Nanobody substitutions against archaeal PurS

The target was PurS, a subunit of phosphoribosylformylglycinamidine synthase from Archaea: MARAVPSWRGCYRERRRREWGGVSAVRYVATVYVRLKPGYSDPEGETTARALQGLGYRVIEVRASKAYEVTLEADSREEAEAAVDEMCRRLLTNPTKDDYRFEIRELR

The starting nanobody was: QVQLVESGGGLVQAGGSLRLSCAASGFTVSHNAMYWYRQAPGKEREWVAAITGFTGSPEYADSVKGRFTISRDNAKNTVYLQMNSLKPEDTAVYYCYVFGRGAYWGQGTQVTVSA

A model of the two together, with the target as the first chain:
Amino acid sequence: MARAVPSWRGCYRERRRREWGGVSAVRYVATVYVRLKPGYSDPEGETTARALQGLGYRVIEVRASKAYEVTLEADSREEAEAAVDEMCRRLLTNPTKDDYRFEIRELR
Amino acid sequence: QVQLVESGGGLVQAGGSLRLSCAASGFTVSHNAMYWYRQAPGKEREWVAAITGFTGSPEYADSVKGRFTISRDNAKNTVYLQMNSLKPEDTAVYYCYVFGRGAYWGQGTQVTVSA
């Protein structure tokens, strides 16, 4: 790894903020999209494409995707983004077989 | 419009090195996961490497770990693949790829490694 990745645990290392009041906590929602990499067989997609063709639609291909909506707290957007990316690499995907992307928004 | 343009391919002896470039337009490389794939004649396209858009964390296929390095230059909106210790089995057309609101591929660049 050529670059350091910020640790998720670093976001909770201090109690400078009034945690019982929650006024400094910012909430984010990340929508994470996961699908098999191009070139991997996708039986769910294949079955779905066949069914849609049977219904009369001019479907060429279907590739199934999974979406996760992750609500989290972070001190900044950058910290939230780093945490979500780490979650993807460590748990939400298999990096060998999956591609992923995510969009993130702040909750007010 | 999303465009990916690969360059840097060529003919090289086994044990040699090449650096591939993927110039992107129509989106920001630092905001997207970016991937390198390759396809040898008669074979299916296979994943080689990825760099995540937000943290810049690299991932590699087992067959290239320790030999290939993915990186990016956000100012130039460009992703690189440094290929060292090349082997004849690395011979393929190399493609840059982004998973966005659709699947976007570059035109590919040929890498040929002679024994």

The site spanned a sheet surface (Tyr33 to Arg35, Asp99 to Phe102), a helix (Glu81, Ala82, Asp85, Arg89) and nearby loops (Lys37, Pro38, Pro95, Thr96). The nanobody's CDR2 faced the helix, CDR1 and CDR3 met the strands, and framework aromatics covered the loops. Numbering runs sequentially along each chain, not by an antibody scheme. Nothing here was made or assayed, so all structures and binding effects are predictions. Substitutions always refer to the binder, and each candidate was compared with the best design so far, called the reference.

Candidate 1, with A33N, Y35E and F99W, was a poorer predicted binder than the starting design. Binder Tyr35 had rested on target Asp99 and hydrogen-bonded to the Tyr100 backbone, binder Phe99 had covered target Tyr33, Arg35, Asp99 and Tyr100, and binder Ala33 had grazed Tyr100. This set remodelled much of the surface facing the sheet, but without a reliable pose, no particular substitution could be blamed.

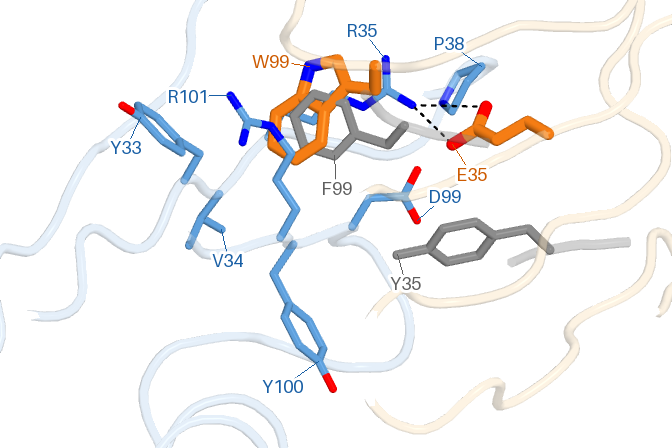
F99W and Y35E near target Tyr33, Arg35, Asp99 and Tyr100, with old side chains in gray, new ones in orange and target residues in blue. Throughout, dashed lines are the polar contacts of just the one model drawn; the description keeps to bonds found in a majority of the models.

Candidate 2 carried T55R, Y97L and F99K, which together were predicted to be harmful. Binder Tyr97 had hydrogen-bonded to target Arg35 and lain against Pro38, while binder Thr55 sat on Ala82. The new binding mode was uncertain, but leucine has no hydroxyl to offer, and lysine in place of binder Phe99 would put a positive charge near target Arg35.

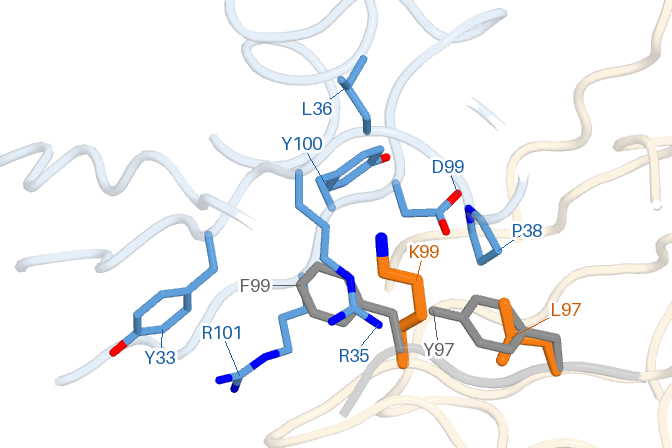
F99K and Y97L, overlaid on the earlier pose, with target Arg35, Pro38, Asp99 and Tyr100.

Candidate 3 combined Y35E, T52S and F54Y, and predicted affinity increased. Binder Glu35 gave up the tyrosine's contacts and formed a salt bridge with target Lys37, though it also sat near the like-charged Asp99. Binder Ser52 kept the hydrogen bond to target Asp85 while losing the threonine's packing on Tyr100, and binder Tyr54 lay against Glu81 and Phe102 as the phenylalanine had. Binder Tyr97 also gained a hydrogen bond to target Asp99. The new polar pairings plausibly outweighed the repulsion, and with Y35E also present in candidate 1, context evidently mattered. This became the reference.

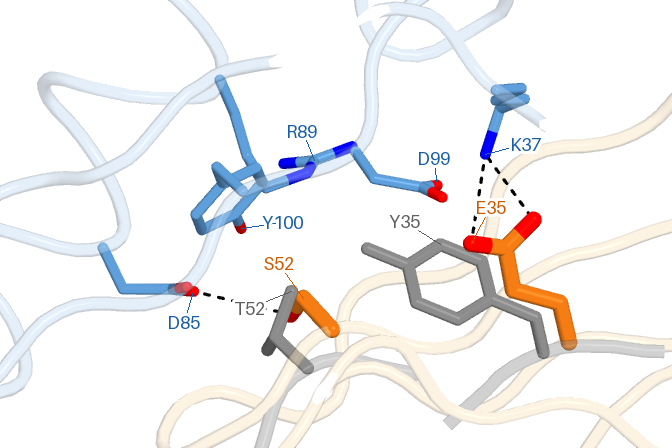
Y35E and T52S with target Lys37, Asp85, Asp99 and Tyr100.

Candidate 4, Y54H with E59R, was predicted to destabilize the complex. In the reference, binder Glu59 touched target Pro95 and formed a salt bridge with Arg89, so the reversal may have turned attraction into repulsion. Histidine also offered a smaller, more polar ring to target Phe102. Neither idea could be checked, since the model did not settle on a pose.

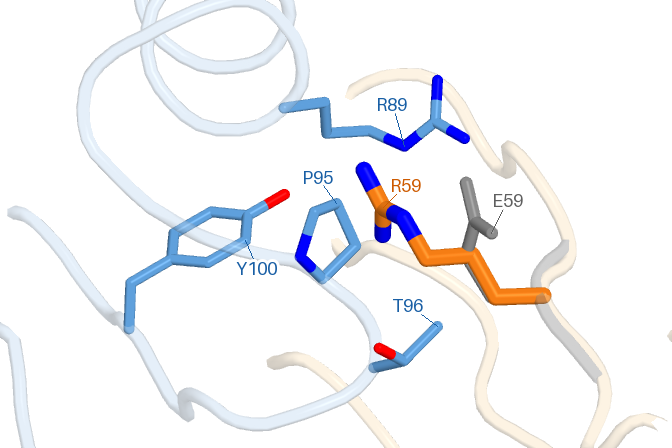
E59R, overlaid on the earlier pose, with target Arg89, Pro95 and Thr96.

In candidate 5, Y54W, F99M and R101K were predicted to be severely damaging. No dependable structure emerged. Binder Arg101 had only brushed target Arg101, so suspicion fell on the other positions. Methionine lacked the flat face that binder Phe99 laid on target Arg35, Asp99 and Tyr100, and tryptophan may have been too bulky beside Glu81 and Phe102.

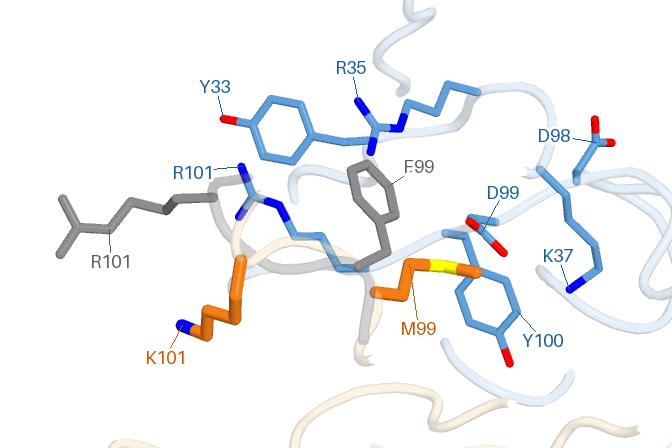
F99M and R101K, overlaid on the earlier pose, with target Arg35, Asp99, Tyr100 and Arg101.

With S52N and S57E in candidate 6, predicted affinity decreased sharply. Binder Ser52 had hydrogen-bonded to target Asp85, and binder Ser57 had leaned on Arg89. Glutamate might seem a natural partner for that arginine, but it would also add negative charge near target Asp85 and binder Glu59. Asparagine may have been too long to reproduce the serine's bond. The placement was too uncertain to confirm either reading.

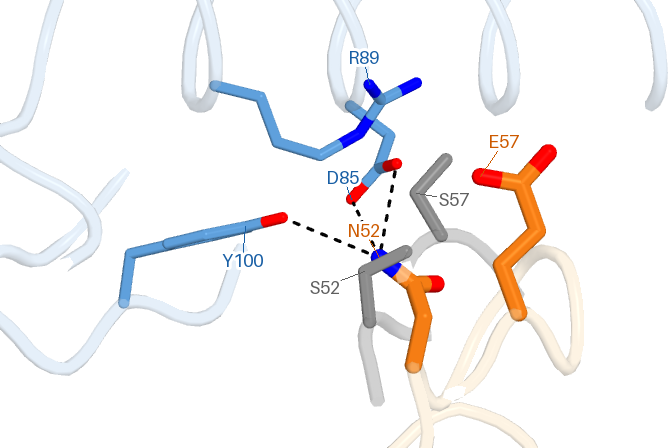
S52N and S57E with target Asp85, Arg89 and Tyr100.

Candidate 7 introduced G53T, F99L and R101Y and was a much poorer predicted binder, with no trustworthy pose. Binder Gly53 lay at the edge of target Asp85, where a branched side chain could crowd the helix or strain CDR2. Leucine again removed the aromatic ring from binder position 99, a likelier cost than replacing binder Arg101, which made little contact.

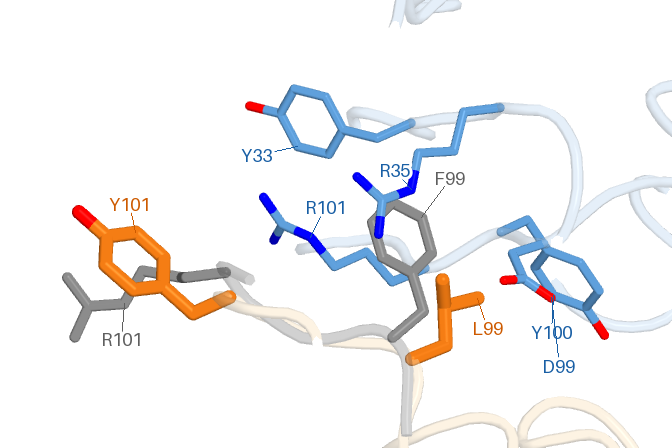
F99L and R101Y, overlaid on the earlier pose, with target Arg35, Asp99, Tyr100 and Arg101.

Candidate 8 paired Y54F with R101S and was predicted to be harmful. Its binding mode was unresolved, and the earlier contacts offered little explanation. Phenylalanine had already packed on target Glu81 and Phe102 in the starting design, and binder Arg101 hardly engaged the target.

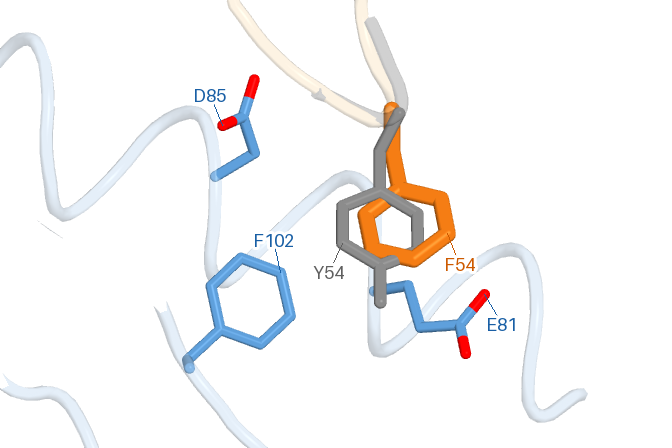
Y54F with target Glu81, Asp85 and Phe102.

Candidate 9, with S52V and T55K, was predicted to destabilize the complex greatly. In the reference, binder Ser52 and Thr55 both hydrogen-bonded to target Asp85, and Thr55 also nestled against Ala82. Both hydroxyls were now gone. Although the resulting pose was unreliable, a reasonable inference was that a long, flexible lysine could not replace short donors held close to the carboxylate, despite its complementary charge.

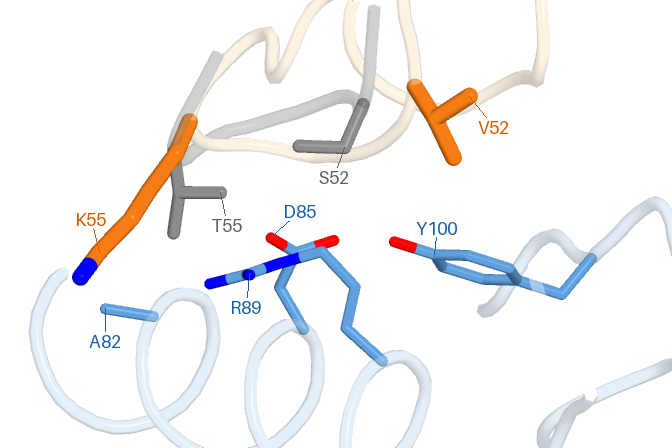
T55K and S52V with target Ala82, Asp85 and Arg89.

For candidate 10, S52G and Y97D were predicted to be highly damaging. The model could not place this binder with confidence. Glycine removed the hydroxyl directed at target Asp85. Binder Tyr97 had linked target Arg35 and Asp99 while covering Pro38, and aspartate would probably fall short of the arginine and add another acid near Asp99.

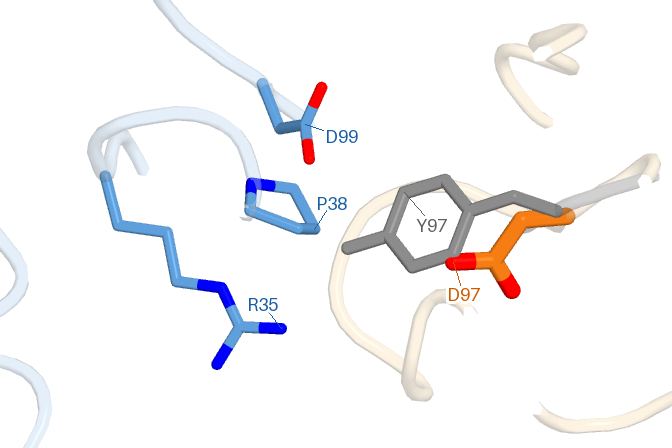
Y97D, overlaid on the earlier pose, with target Arg35, Pro38 and Asp99.

Candidate 11 carried T55L and G100E, and predicted affinity decreased. Leucine could not keep the hydrogen bond from binder Thr55 to target Asp85 and may have been too large against Ala82. Binder Gly100 had made a backbone hydrogen bond to target Arg101, which a side chain might disturb. With the pose in doubt, these effects could not be separated.

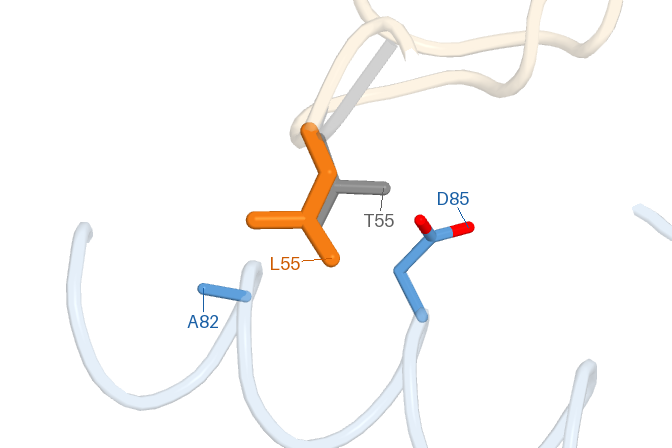
T55L with target Ala82 and Asp85.

Candidate 12, combining G53E, S57P and E59N, was a poorer predicted binder and lacked a convincing pose. Glutamate at binder position 53 would sit near the like-charged target Asp85. Proline could distort CDR2 where binder Ser57 met target Arg89, and asparagine gave up the salt bridge from binder Glu59 to that arginine.

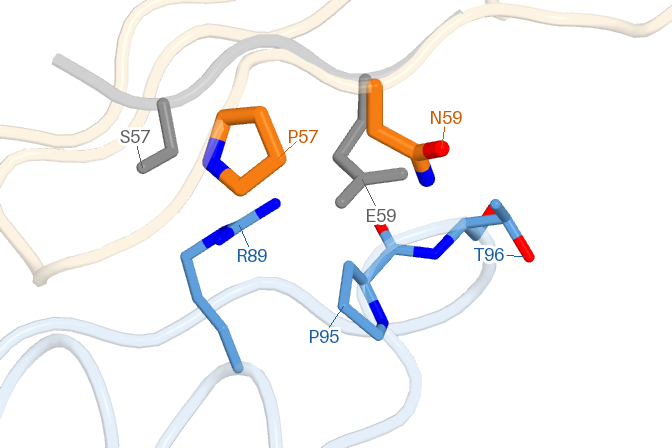
E59N and S57P, overlaid on the earlier pose, with target Arg89, Pro95 and Thr96.

In candidate 13, E59V and A103L were predicted to be tolerated, with essentially no net change. Binder Val59 kept the contact with target Pro95 but lost Arg89, and binder Leu103 only skimmed Arg35, as the alanine had. Elsewhere, binder Tyr54 gained a hydrogen bond to the target Phe102 backbone, while binder Gly100 lost its bond to Arg101. The salt bridge therefore looked dispensable, at least with these offsetting changes. Candidate 3 remained the reference.

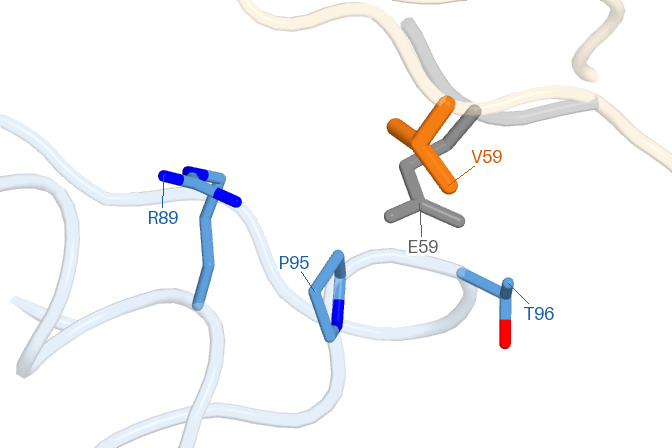
E59V with target Arg89, Pro95 and Thr96.

Candidate 14 brought F99W and G100Q, which were predicted to be advantageous. Binder Trp99 retained the packing on target Arg35, Asp99 and Tyr100 and reached Tyr33 and Arg101 as well. Binder Gln100 lost the glycine's backbone hydrogen bond and made no lasting contact. The broader indole, well suited to lying against arginine and tyrosine side chains, was the likelier source of the gain, although it was never tried alone. This became the new reference.

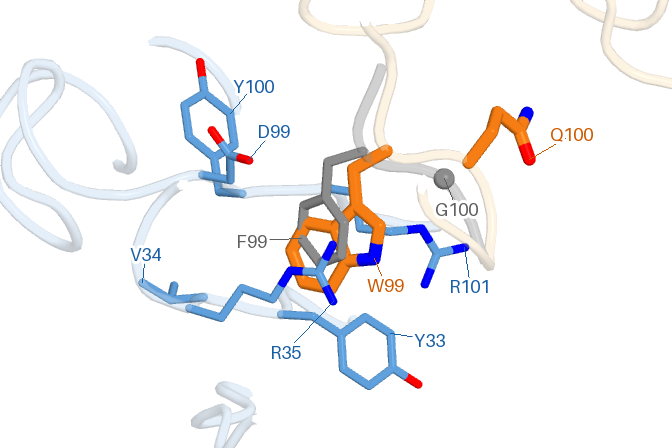
F99W and G100Q with target Tyr33, Arg35, Asp99, Tyr100 and Arg101.

Candidate 15, with E35L, S52N and R101W, was predicted to be very harmful. Leucine would relieve the repulsion from target Asp99 but forfeit the salt bridge to Lys37, and asparagine again replaced the serine bonded to Asp85. Removing binder Arg101 from beside target Arg101 evidently did not compensate. No credible pose was available to apportion the loss.

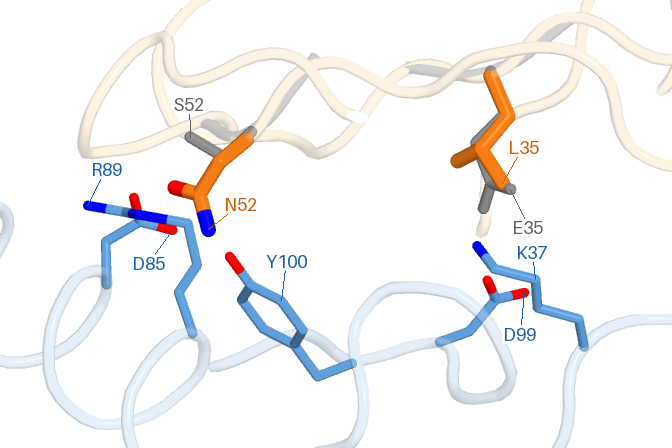
E35L and S52N, overlaid on the earlier pose, with target Lys37, Asp85 and Asp99.

Candidate 16 combined A33N, S57W and R101N and was a much better predicted binder. Where binder Ala33 had made no stable contact, Asn33 packed on target Tyr100 and hydrogen-bonded to its backbone, a role Tyr35 had filled at the start. Binder Trp57 traded the serine's hydrogen bond to target Arg89 for packing by a large ring, possibly with a cation-pi contribution. Binder Asn101 removed the like-charge pairing with target Arg101. Any of these could have contributed, and all were carried into the new reference.

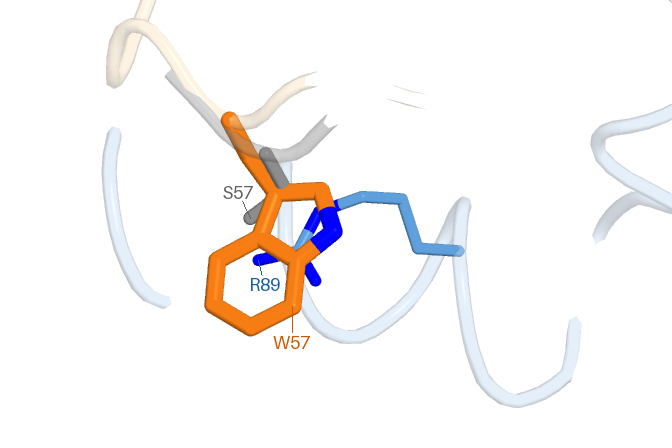
S57W with target Arg89.

In candidate 17, Y54V, N101Y and G102R were predicted to be harmless, leaving affinity about level. Binder Val54 lost the tyrosine's contact with target Tyr100 and its hydrogen bond to the Phe102 backbone, but packed on Glu81, Asp85 and Phe102. Binder Tyr101 only grazed target Arg101, binder Arg102 found no consistent partner, and binder Tyr97 gained packing on Asp99. A ring at position 54 thus seemed optional in this background. The reference stayed as it was.

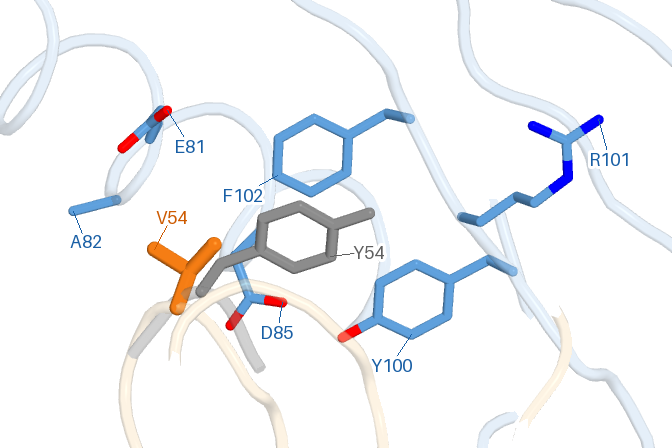
Y54V with target Glu81, Asp85, Tyr100 and Phe102.

The best design overall was candidate 16: QVQLVESGGGLVQAGGSLRLSCAASGFTVSHNNMEWYRQAPGKEREWVAAISGYTGWPEYADSVKGRFTISRDNAKNTVYLQMNSLKPEDTAVYYCYVWQNGAYWGQGTQVTVSA

It carried A33N, Y35E, T52S, F54Y, S57W, F99W, G100Q and R101N, and was a far better predicted binder than the start, with a confidently modelled interface. It included every substitution from candidate 1, a reminder that a set can fare badly in one background and well in another.

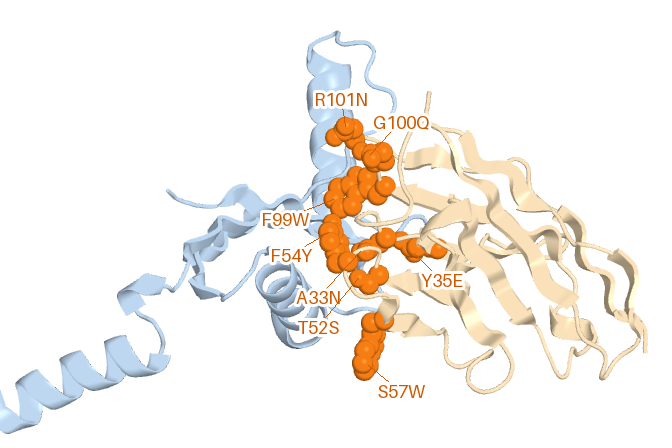
The whole final complex, with the target in pale blue, the binder in pale orange and side chains that differ from the start as orange spheres.

Against the target's sheet, the predictions favored a broad aromatic at binder position 99, with tryptophan spanning target Tyr33, Arg35 and Asp99 to Arg101. They also favored binder Tyr97 between target Arg35 and Asp99, binder Asn33 on the Tyr100 backbone, and binder Glu35 opposite Lys37. Binder Tyr37, Trp47 and Trp105, never varied, covered the loops. Along the helix, they favored small hydroxyl side chains at binder positions 52 and 55 for target Asp85, glycine at 53, and tryptophan at 57 against Arg89. Binder position 54 accepted tyrosine or valine against target Phe102, position 59 accepted glutamate or valine against Pro95, and the best design had a neutral residue at 101.

The predictions disfavored sets that removed the aromatic rings at binder positions 97 or 99, replaced the hydroxyls at 52 or 55, added a side chain at 53, or put arginine opposite target Arg89. Because substitutions always came in groups, these are patterns across candidates, and no single substitution's effect was isolated.